Side-chain swaps in a minibinder against a DUF4253 domain-containing protein

The target is a DUF4253 domain-containing protein, or possibly one domain of it.

Target sequence: MEWTAAIADLDAAGFPMLCALTPYGDAVFNQRQMPLLLAELDRLPAACGGEWVAQARELCQVVERGSHLYLWFLGD

Starting binder, 83 residues: SNVIVVEDEKEGPGNPLSKYESSSMIDKMSPEQLRSLARVALRKFGMSHDEVIKGLEEMEKKATSPEVKKAIREAIKEVKAAQ

Folding the sequences together gives this model.
């Protein structure tokens, strides 16, 4: 819920990974995508932010530091 | 509700609860997010109820917020009740 409402009006050209998230599906990202996803999170307007952004950034760093790790956004 | 988790490809079944390593991360979680994490661990990651309870207990030890510790204990009760 938090990310789907927050990103509903984002331009897909600027936020291709975040705009792929859906409220009813799952999205998965691998370790190589972490720098790009972190950059998208850093570009989010303040109005789109929230605790989910901080959580996402920390978990991106866990995936980036590890090996064979994937980051999932699980919807309802 | 929505939840963000880390999957370990080499650990099968994975343990997404073990990736919540810091108090700052855990102390920001709502009761609903904790319940969703437990549900996902059971349904999508194939953890047993006992494994989920153990994972939540480890998260409670790491948490520093009394409110979040209470929410984790409530999530543990719900997992036990669902056994």
């Amino acid at each position: 819920m938090e990310w789907t409402a927050a990103i509903a009006d984002l331009d897909a050209a600027g936020f291709p990974m975040l705009c792929a998230l859906t409220p009813y599906g799952d999205a998965v990202f691998n370790q190589r995508q972490m720098p790009l996803l972190l950059a998208e999170l850093d570009r989010l307007p303040a109005a789109c932010g929230g605790e989910w952004v901080a959580q996402a950034r920390e978990l991106c760093q866990v995936v980036e530091r590890g090996s064979h790790l994937y980051l999932w956004f699980l919807g309802d | 509700s929505n939840v963000i988790v880390v999957e370990d490809e080499k650990e099968g079944p994975g343990n997404p609860l073990s990736k919540y390593e810091s108090s700052s991360m855990i102390d920001k979680m709502s009761p609903e997010q904790l319940r969703s994490l437990a549900r996902v661990a059971l349904r999508k990651f194939g953890m047993s109820h006992d494994e989920v309870i153990k994972g939540l207990e480890e998260m409670e030890k790491k948490a520093t917020s009394p409110e979040v510790k209470k929410a984790i204990r409530e999530a543990i009760k719900e997992v036990k009740a669902a056994q």

The site on the target combines a strand running from L69 to L74, the flanking loop residues H68 and D76, and a helical face that includes E58, L59 and R65. The binder lays its first strand alongside the target's strand, with its loops and helices touching the surroundings. All structures and effects described here come from computation, not measurement. Each mutant alters the binder and is compared with the baseline, the best design so far.

1. I4->Q changes a strand residue that nestles among the target's W3, A56, L59, L71 and F73. This mutant is dropped, as it is predicted to bind worse. It has no reliable pose, but a polar amide probably makes a poor filling for such a greasy pocket.

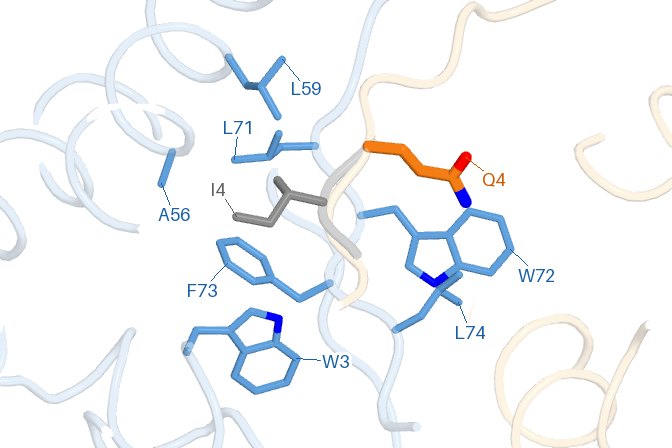
I4->Q among the target's W3, A56, L59, L71 and F73, with the old side chain gray, the new one orange and target residues blue. In every panel, a dashed line is a polar contact in that particular model; the text goes by what most predictions agree on, which may be fewer bonds.

2. K44->E reverses a charge in the second helix, where lysine forms a salt bridge with the target's D26 and lies against its L74. The swap may make the binder less potent than the baseline, according to the prediction. The pose is uncertain, though two facing acids would be expected to repel.

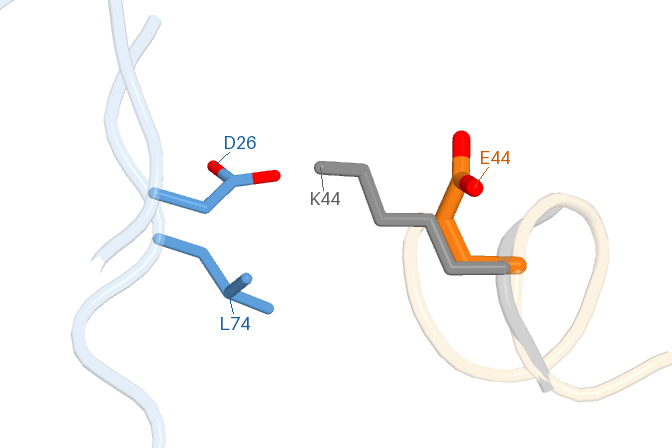
K44->E laid onto the earlier pose, with the target's D26 and L74.

3. S1->Q enlarges the first residue, whose backbone hydrogen-bonds to the target's D76. With this swap, the binder is expected to grip more loosely than the baseline. No dependable pose emerges, and since glutamine has the same backbone, the old contact does not explain the loss.

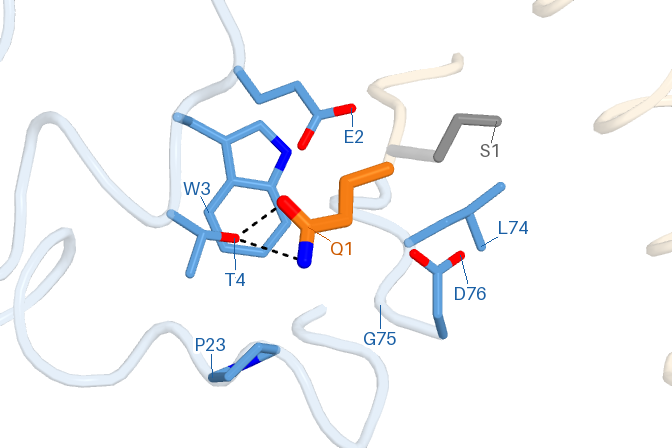
S1->Q near the target's W3, G75 and D76.

4. E9->D shortens a loop residue that pairs backbones with the target's H68, rests against H68 and Y70, and hydrogen-bonds to Y70. The calculation suggests poorer binding. The mutant cannot be placed with confidence, but as the charge is unchanged, the glutamate's reach may be what matters.

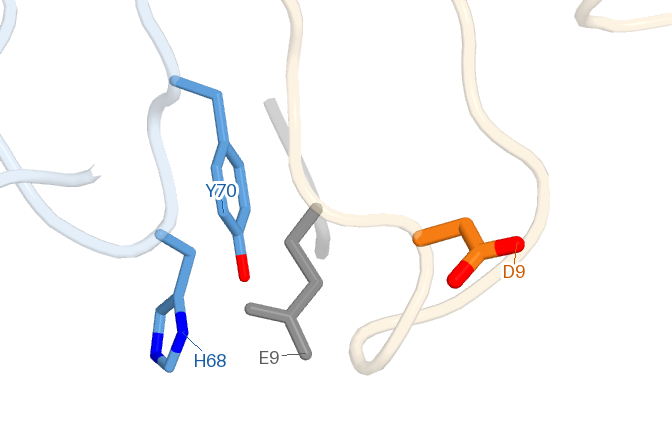
E9->D beside the target's H68 and Y70.

5. E7->R alters a strand residue that pairs backbones with the target's Y70, and both leans on and hydrogen-bonds to its W72. The mutant brings no predicted gain or loss, so the baseline stays. Arginine keeps the backbone pairing, lies against both rings and hydrogen-bonds to Y70 instead. A long polar side chain of either charge seems able to serve here.

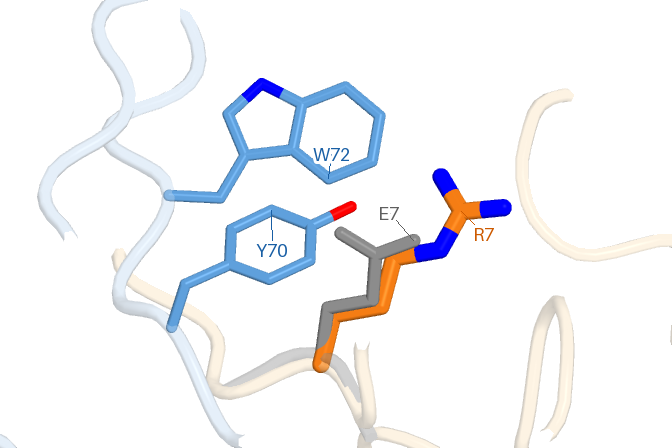
E7->R with the target's Y70 and W72.

6. V6->I adds a methyl group to a strand residue seated against the target's L59, V63 and L69. The modelling indicates a less potent binder. Without a trustworthy pose the cause is a guess, but valine may already fill the available room.

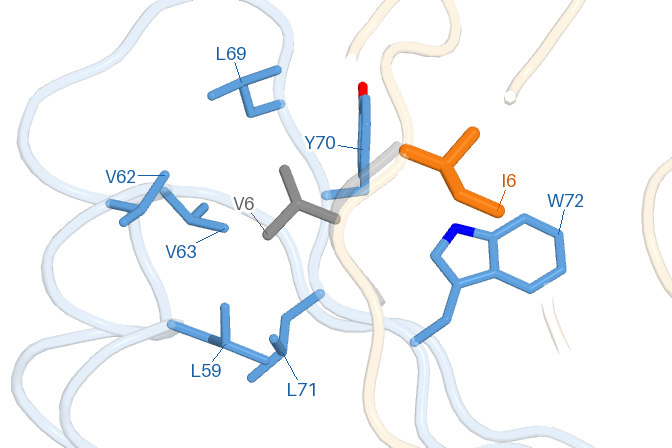
V6->I facing the target's L59, V63 and L69.

7. V5->M replaces a strand residue that pairs backbones with the target's W72 and touches both W72 and L74. The binder is predicted to hold on about as tightly as before, and the swap is not kept. A flexible hydrophobic chain may be acceptable here, though an uncertain pose makes this weak evidence.

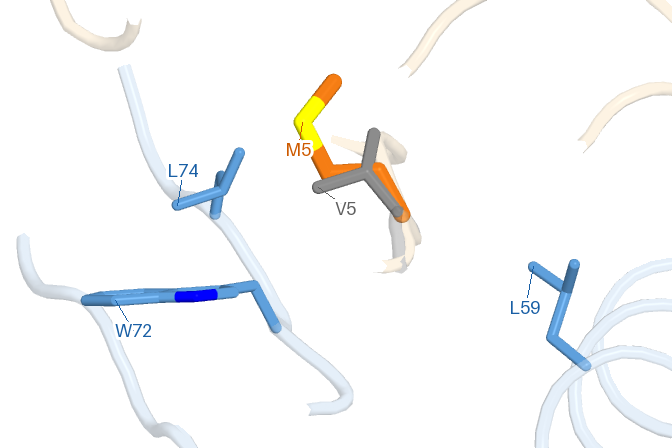
V5->M next to the target's W72 and L74.

8. I4->T returns to the isoleucine enclosed by the target's W3, A56, L59, L71 and F73. The computed result points to poorer binding, and the pose is unresolved. Threonine keeps isoleucine's strand-friendly branching but is smaller and polar. Taken with glutamine, this suggests that the pocket needs hydrophobic bulk.

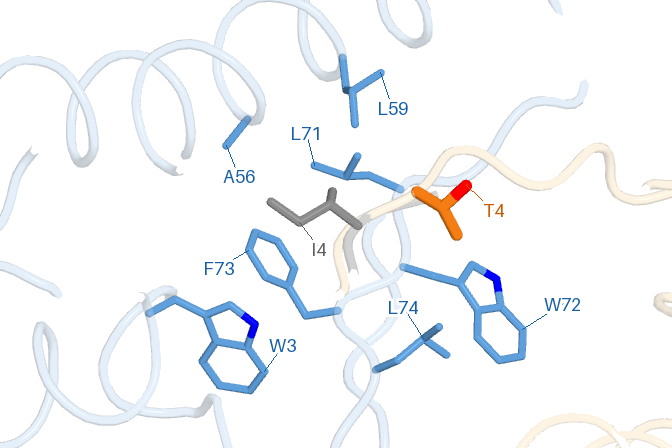
I4->T amid the target's W3, A56, L59, L71 and F73.

9. V3->I lengthens a strand residue that pairs backbones with the target's L74 and rests on its side chain. This mutant is set aside, with weaker binding predicted. No firm pose is available, and the old contacts do not reveal why so mild a change should cost anything.

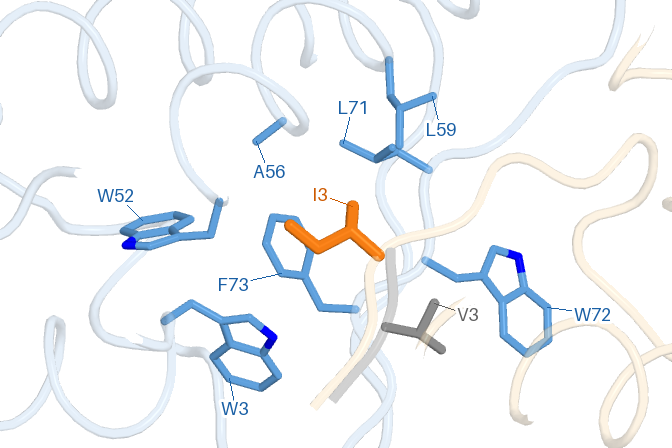
V3->I with the target's W3, W52, L71 and F73.

10. K10->N shortens and neutralizes a loop residue that lies against the target's H68. The swap is expected to lower potency relative to the baseline. The placement is unreliable, but lysine's long stem, its positive charge or both may be missed.

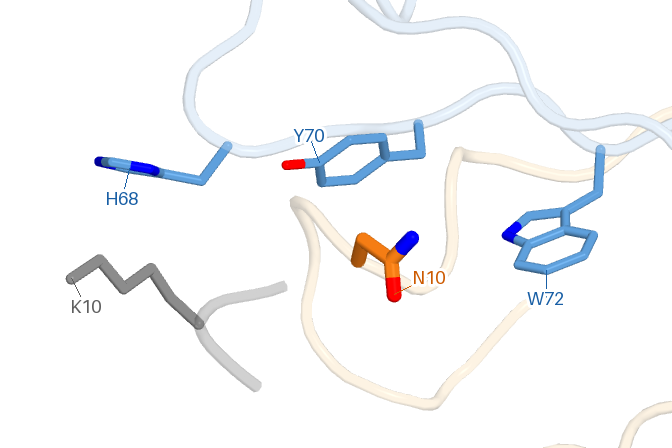
K10->N laid onto the earlier pose, near the target's H68 and Y70.

11. S1->N puts a shorter amide than glutamine at the terminus, where serine's backbone bonds to the target's D76. The predicted grip is looser than the baseline's, with no convincing pose. Both amides are larger than serine, so a small residue may suit this spot, although the contacts do not show why.

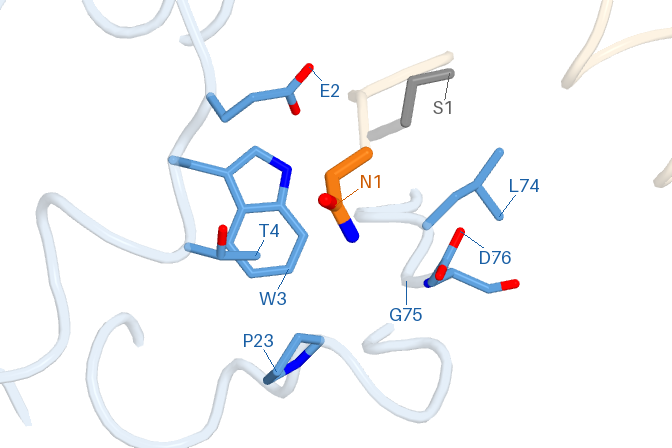
S1->N near the target's W3, G75 and D76.

12. V3->W puts a large ring system in place of the valine that pairs with and touches the target's L74. The calculation suggests essentially unchanged binding, and the baseline stands. The pose shifts, however. The new tryptophan contacts the target's L21, F29, L37, W52, A56, L71 and F73, and hydrogen-bonds to the W52 backbone. The binder's S1 trades the target's D76 for Q55, its N2 moves from the target's W3 to F73, and its I4 also leaves W3. The new burial plausibly just offsets what is lost, a trade that isoleucine may be too small to make.

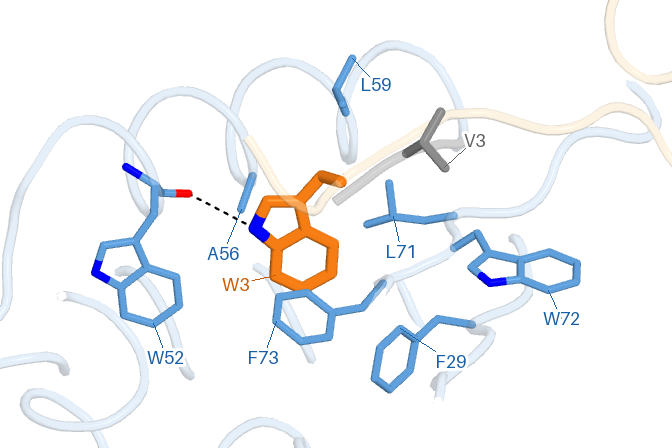
V3->W with the old binder laid onto the new pose, among the target's F29, W52, A56, L71 and F73.

13. K10->E reverses the charge of the lysine resting on the target's H68. The mutant is predicted to bind worse and is discarded. Its pose is doubtful too. Asparagine and glutamate both shorten the side chain and remove its positive charge, so either feature could be responsible.

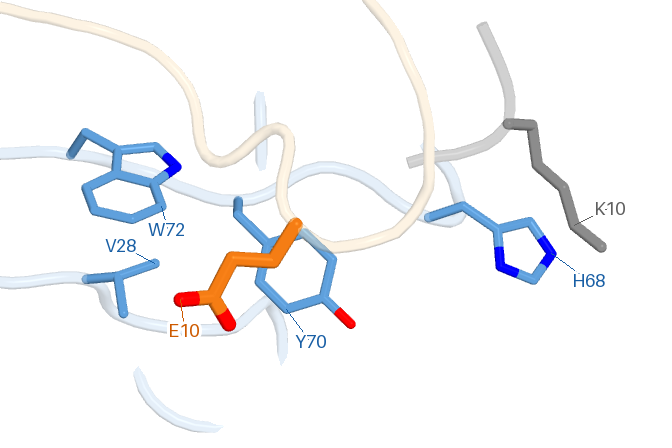
K10->E laid onto the earlier pose, near the target's H68 and Y70.

14. V40->L enlarges a residue of the second helix that presses on the target's L74. The prediction is for a less potent binder. No pose is secure enough to inspect, but leucine may crowd the space where this helix meets the target's strand.

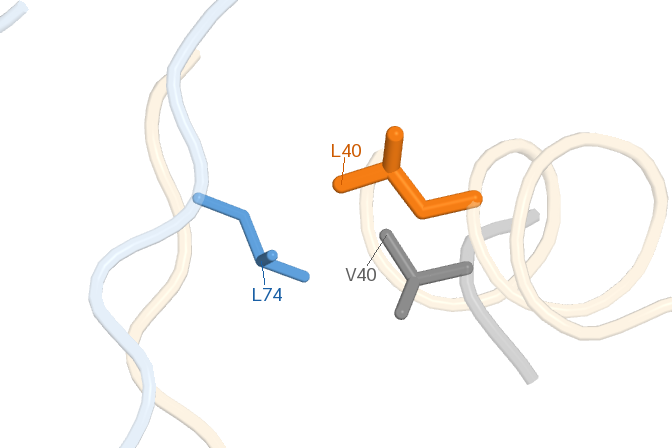
V40->L opposite the target's L74.

15. V40->A trims that same valine against the target's L74. The binder is expected to grip more tightly, and this mutant becomes the baseline. Alanine only grazes L74, yet the binder's Y20 now reaches the target's L59, and its F45 reaches W72. Less bulk probably lets the binder settle closer, which also fits the leucine result.

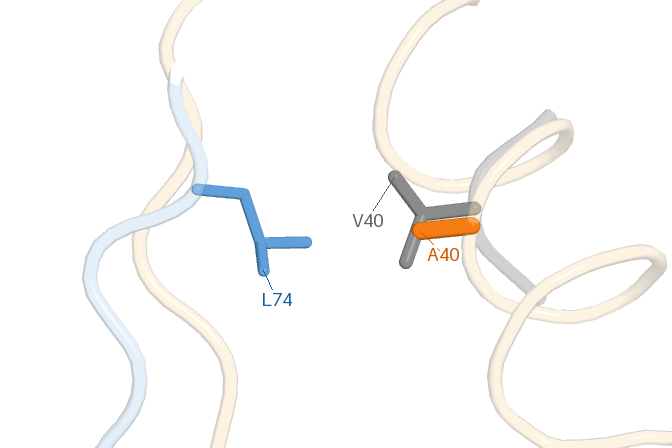
V40->A opposite the target's L74.

16. K28->N changes a residue of the first helix that, in the current baseline, touches the target's E51. The computed result suggests better binding, so the swap joins V40->A. Asparagine still touches E51, and the binder's K44 gains contact with the target's W72. Giving up a positive charge beside an acid might seem costly, but the lysine made no salt bridge, and a shorter chain may allow a better seating.

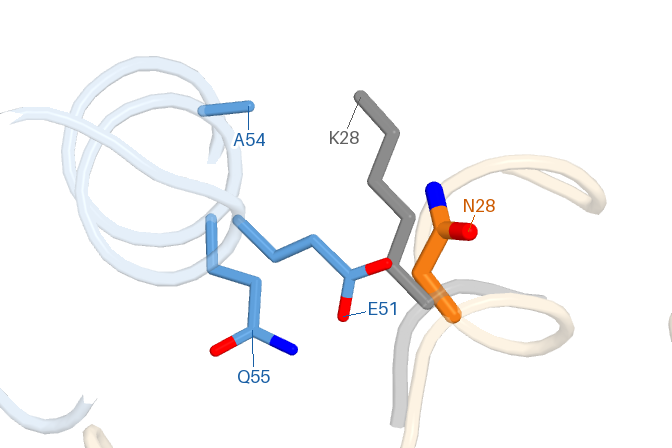
K28->N beside the target's E51, A54 and Q55.

17. V52->T exchanges a methyl for a hydroxyl in the third helix, where valine has no consistent contact with the target. The mutant is a keeper, predicted to bind better, and is the new baseline. Threonine makes no lasting contact either, so the interface does not explain the gain. An effect on the binder's own fold is possible.

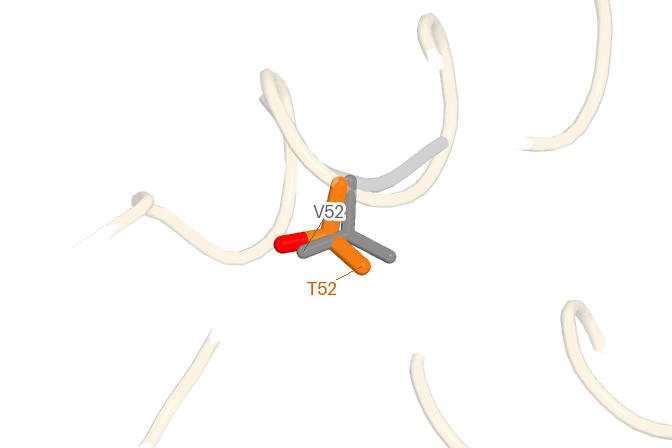
V52->T, with no target residue close enough to draw.

18. P16->L replaces a loop proline that has no regular partner on the target. The modelling indicates a more potent binder, and the swap is carried forward. Leucine also stays clear of the target. Removing proline's backbone restraint may help the loop settle, but the contacts offer no confirmation.

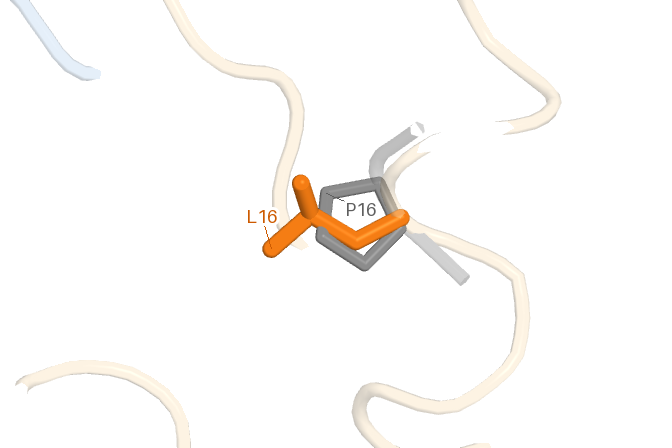
P16->L, with no target residue close enough to draw.

19. F45->L removes the aromatic ring in the second helix that rests on the target's W72. The binder is predicted to grip far more loosely, so phenylalanine stays. Leucine touches the target's L74 instead. The binder's K44 loses W72 and hydrogen-bonds to the target's G75 backbone, while its V6 loses the target's V62 and its V5 picks up W72. Ring-to-ring packing probably anchors this helix in a way that leucine cannot.

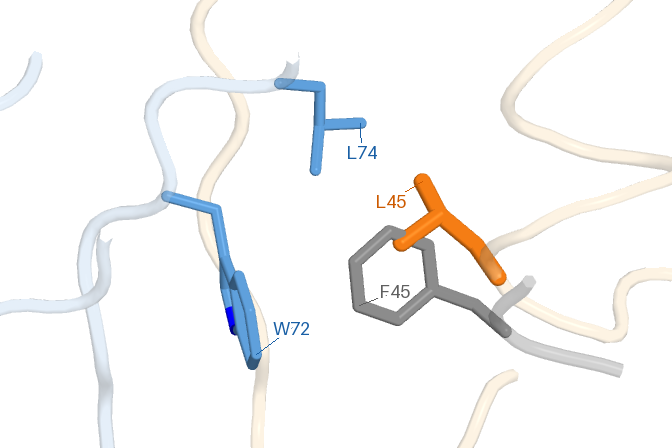
F45->L with the target's W72 and L74.

The best design overall is mutant 18, which carries P16->L/K28->N/V40->A/V52->T. It is predicted to bind far better than the starting binder, and its interface is modelled with confidence.

Final sequence: SNVIVVEDEKEGPGNLLSKYESSSMIDNMSPEQLRSLARAALRKFGMSHDETIKGLEEMEKKATSPEVKKAIREAIKEVKAAQ

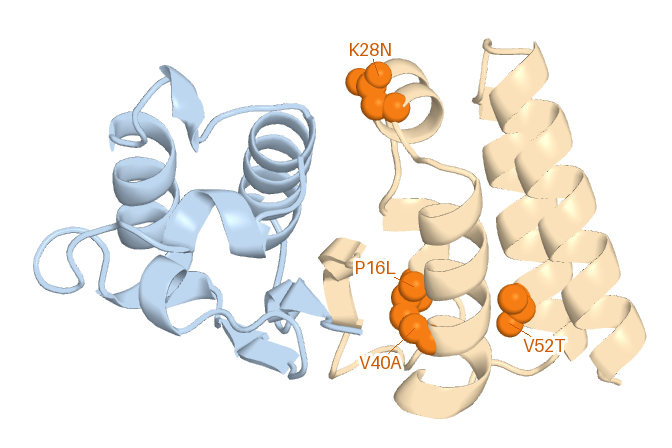
The final complex, with the target pale blue, the binder pale orange and the side chains that differ from the start as orange spheres.

For this target, the predictions favor a binder strand whose V3, V5 and E7 pair backbones with the target's L74, W72 and Y70, with E9 continuing the pairing at H68. The binder needs hydrophobic bulk at position 4 and does better with valine than isoleucine at 3 and 6. It also does best, among the residues tried, with serine at 1, glutamate at 9 and lysine at 10. Arginine at 7 is tolerated, as are tryptophan at 3, with a shifted pose, and less certainly methionine at 5.

In the binder's second helix, the predictions favor a small residue at 40 opposite the target's L74, a positive charge at 44 for its D26, and an aromatic ring at 45 for its W72. The binder's Y20, E21, S22 and M25 cover the target's helical face, though none is varied here. Asparagine at 28 helps, and so do leucine at 16 and threonine at 52, both without touching the target. The changes to avoid are polar residues at 4, extra bulk at 6 or 40, an acid at 10 or 44, and above all the loss of the ring at 45.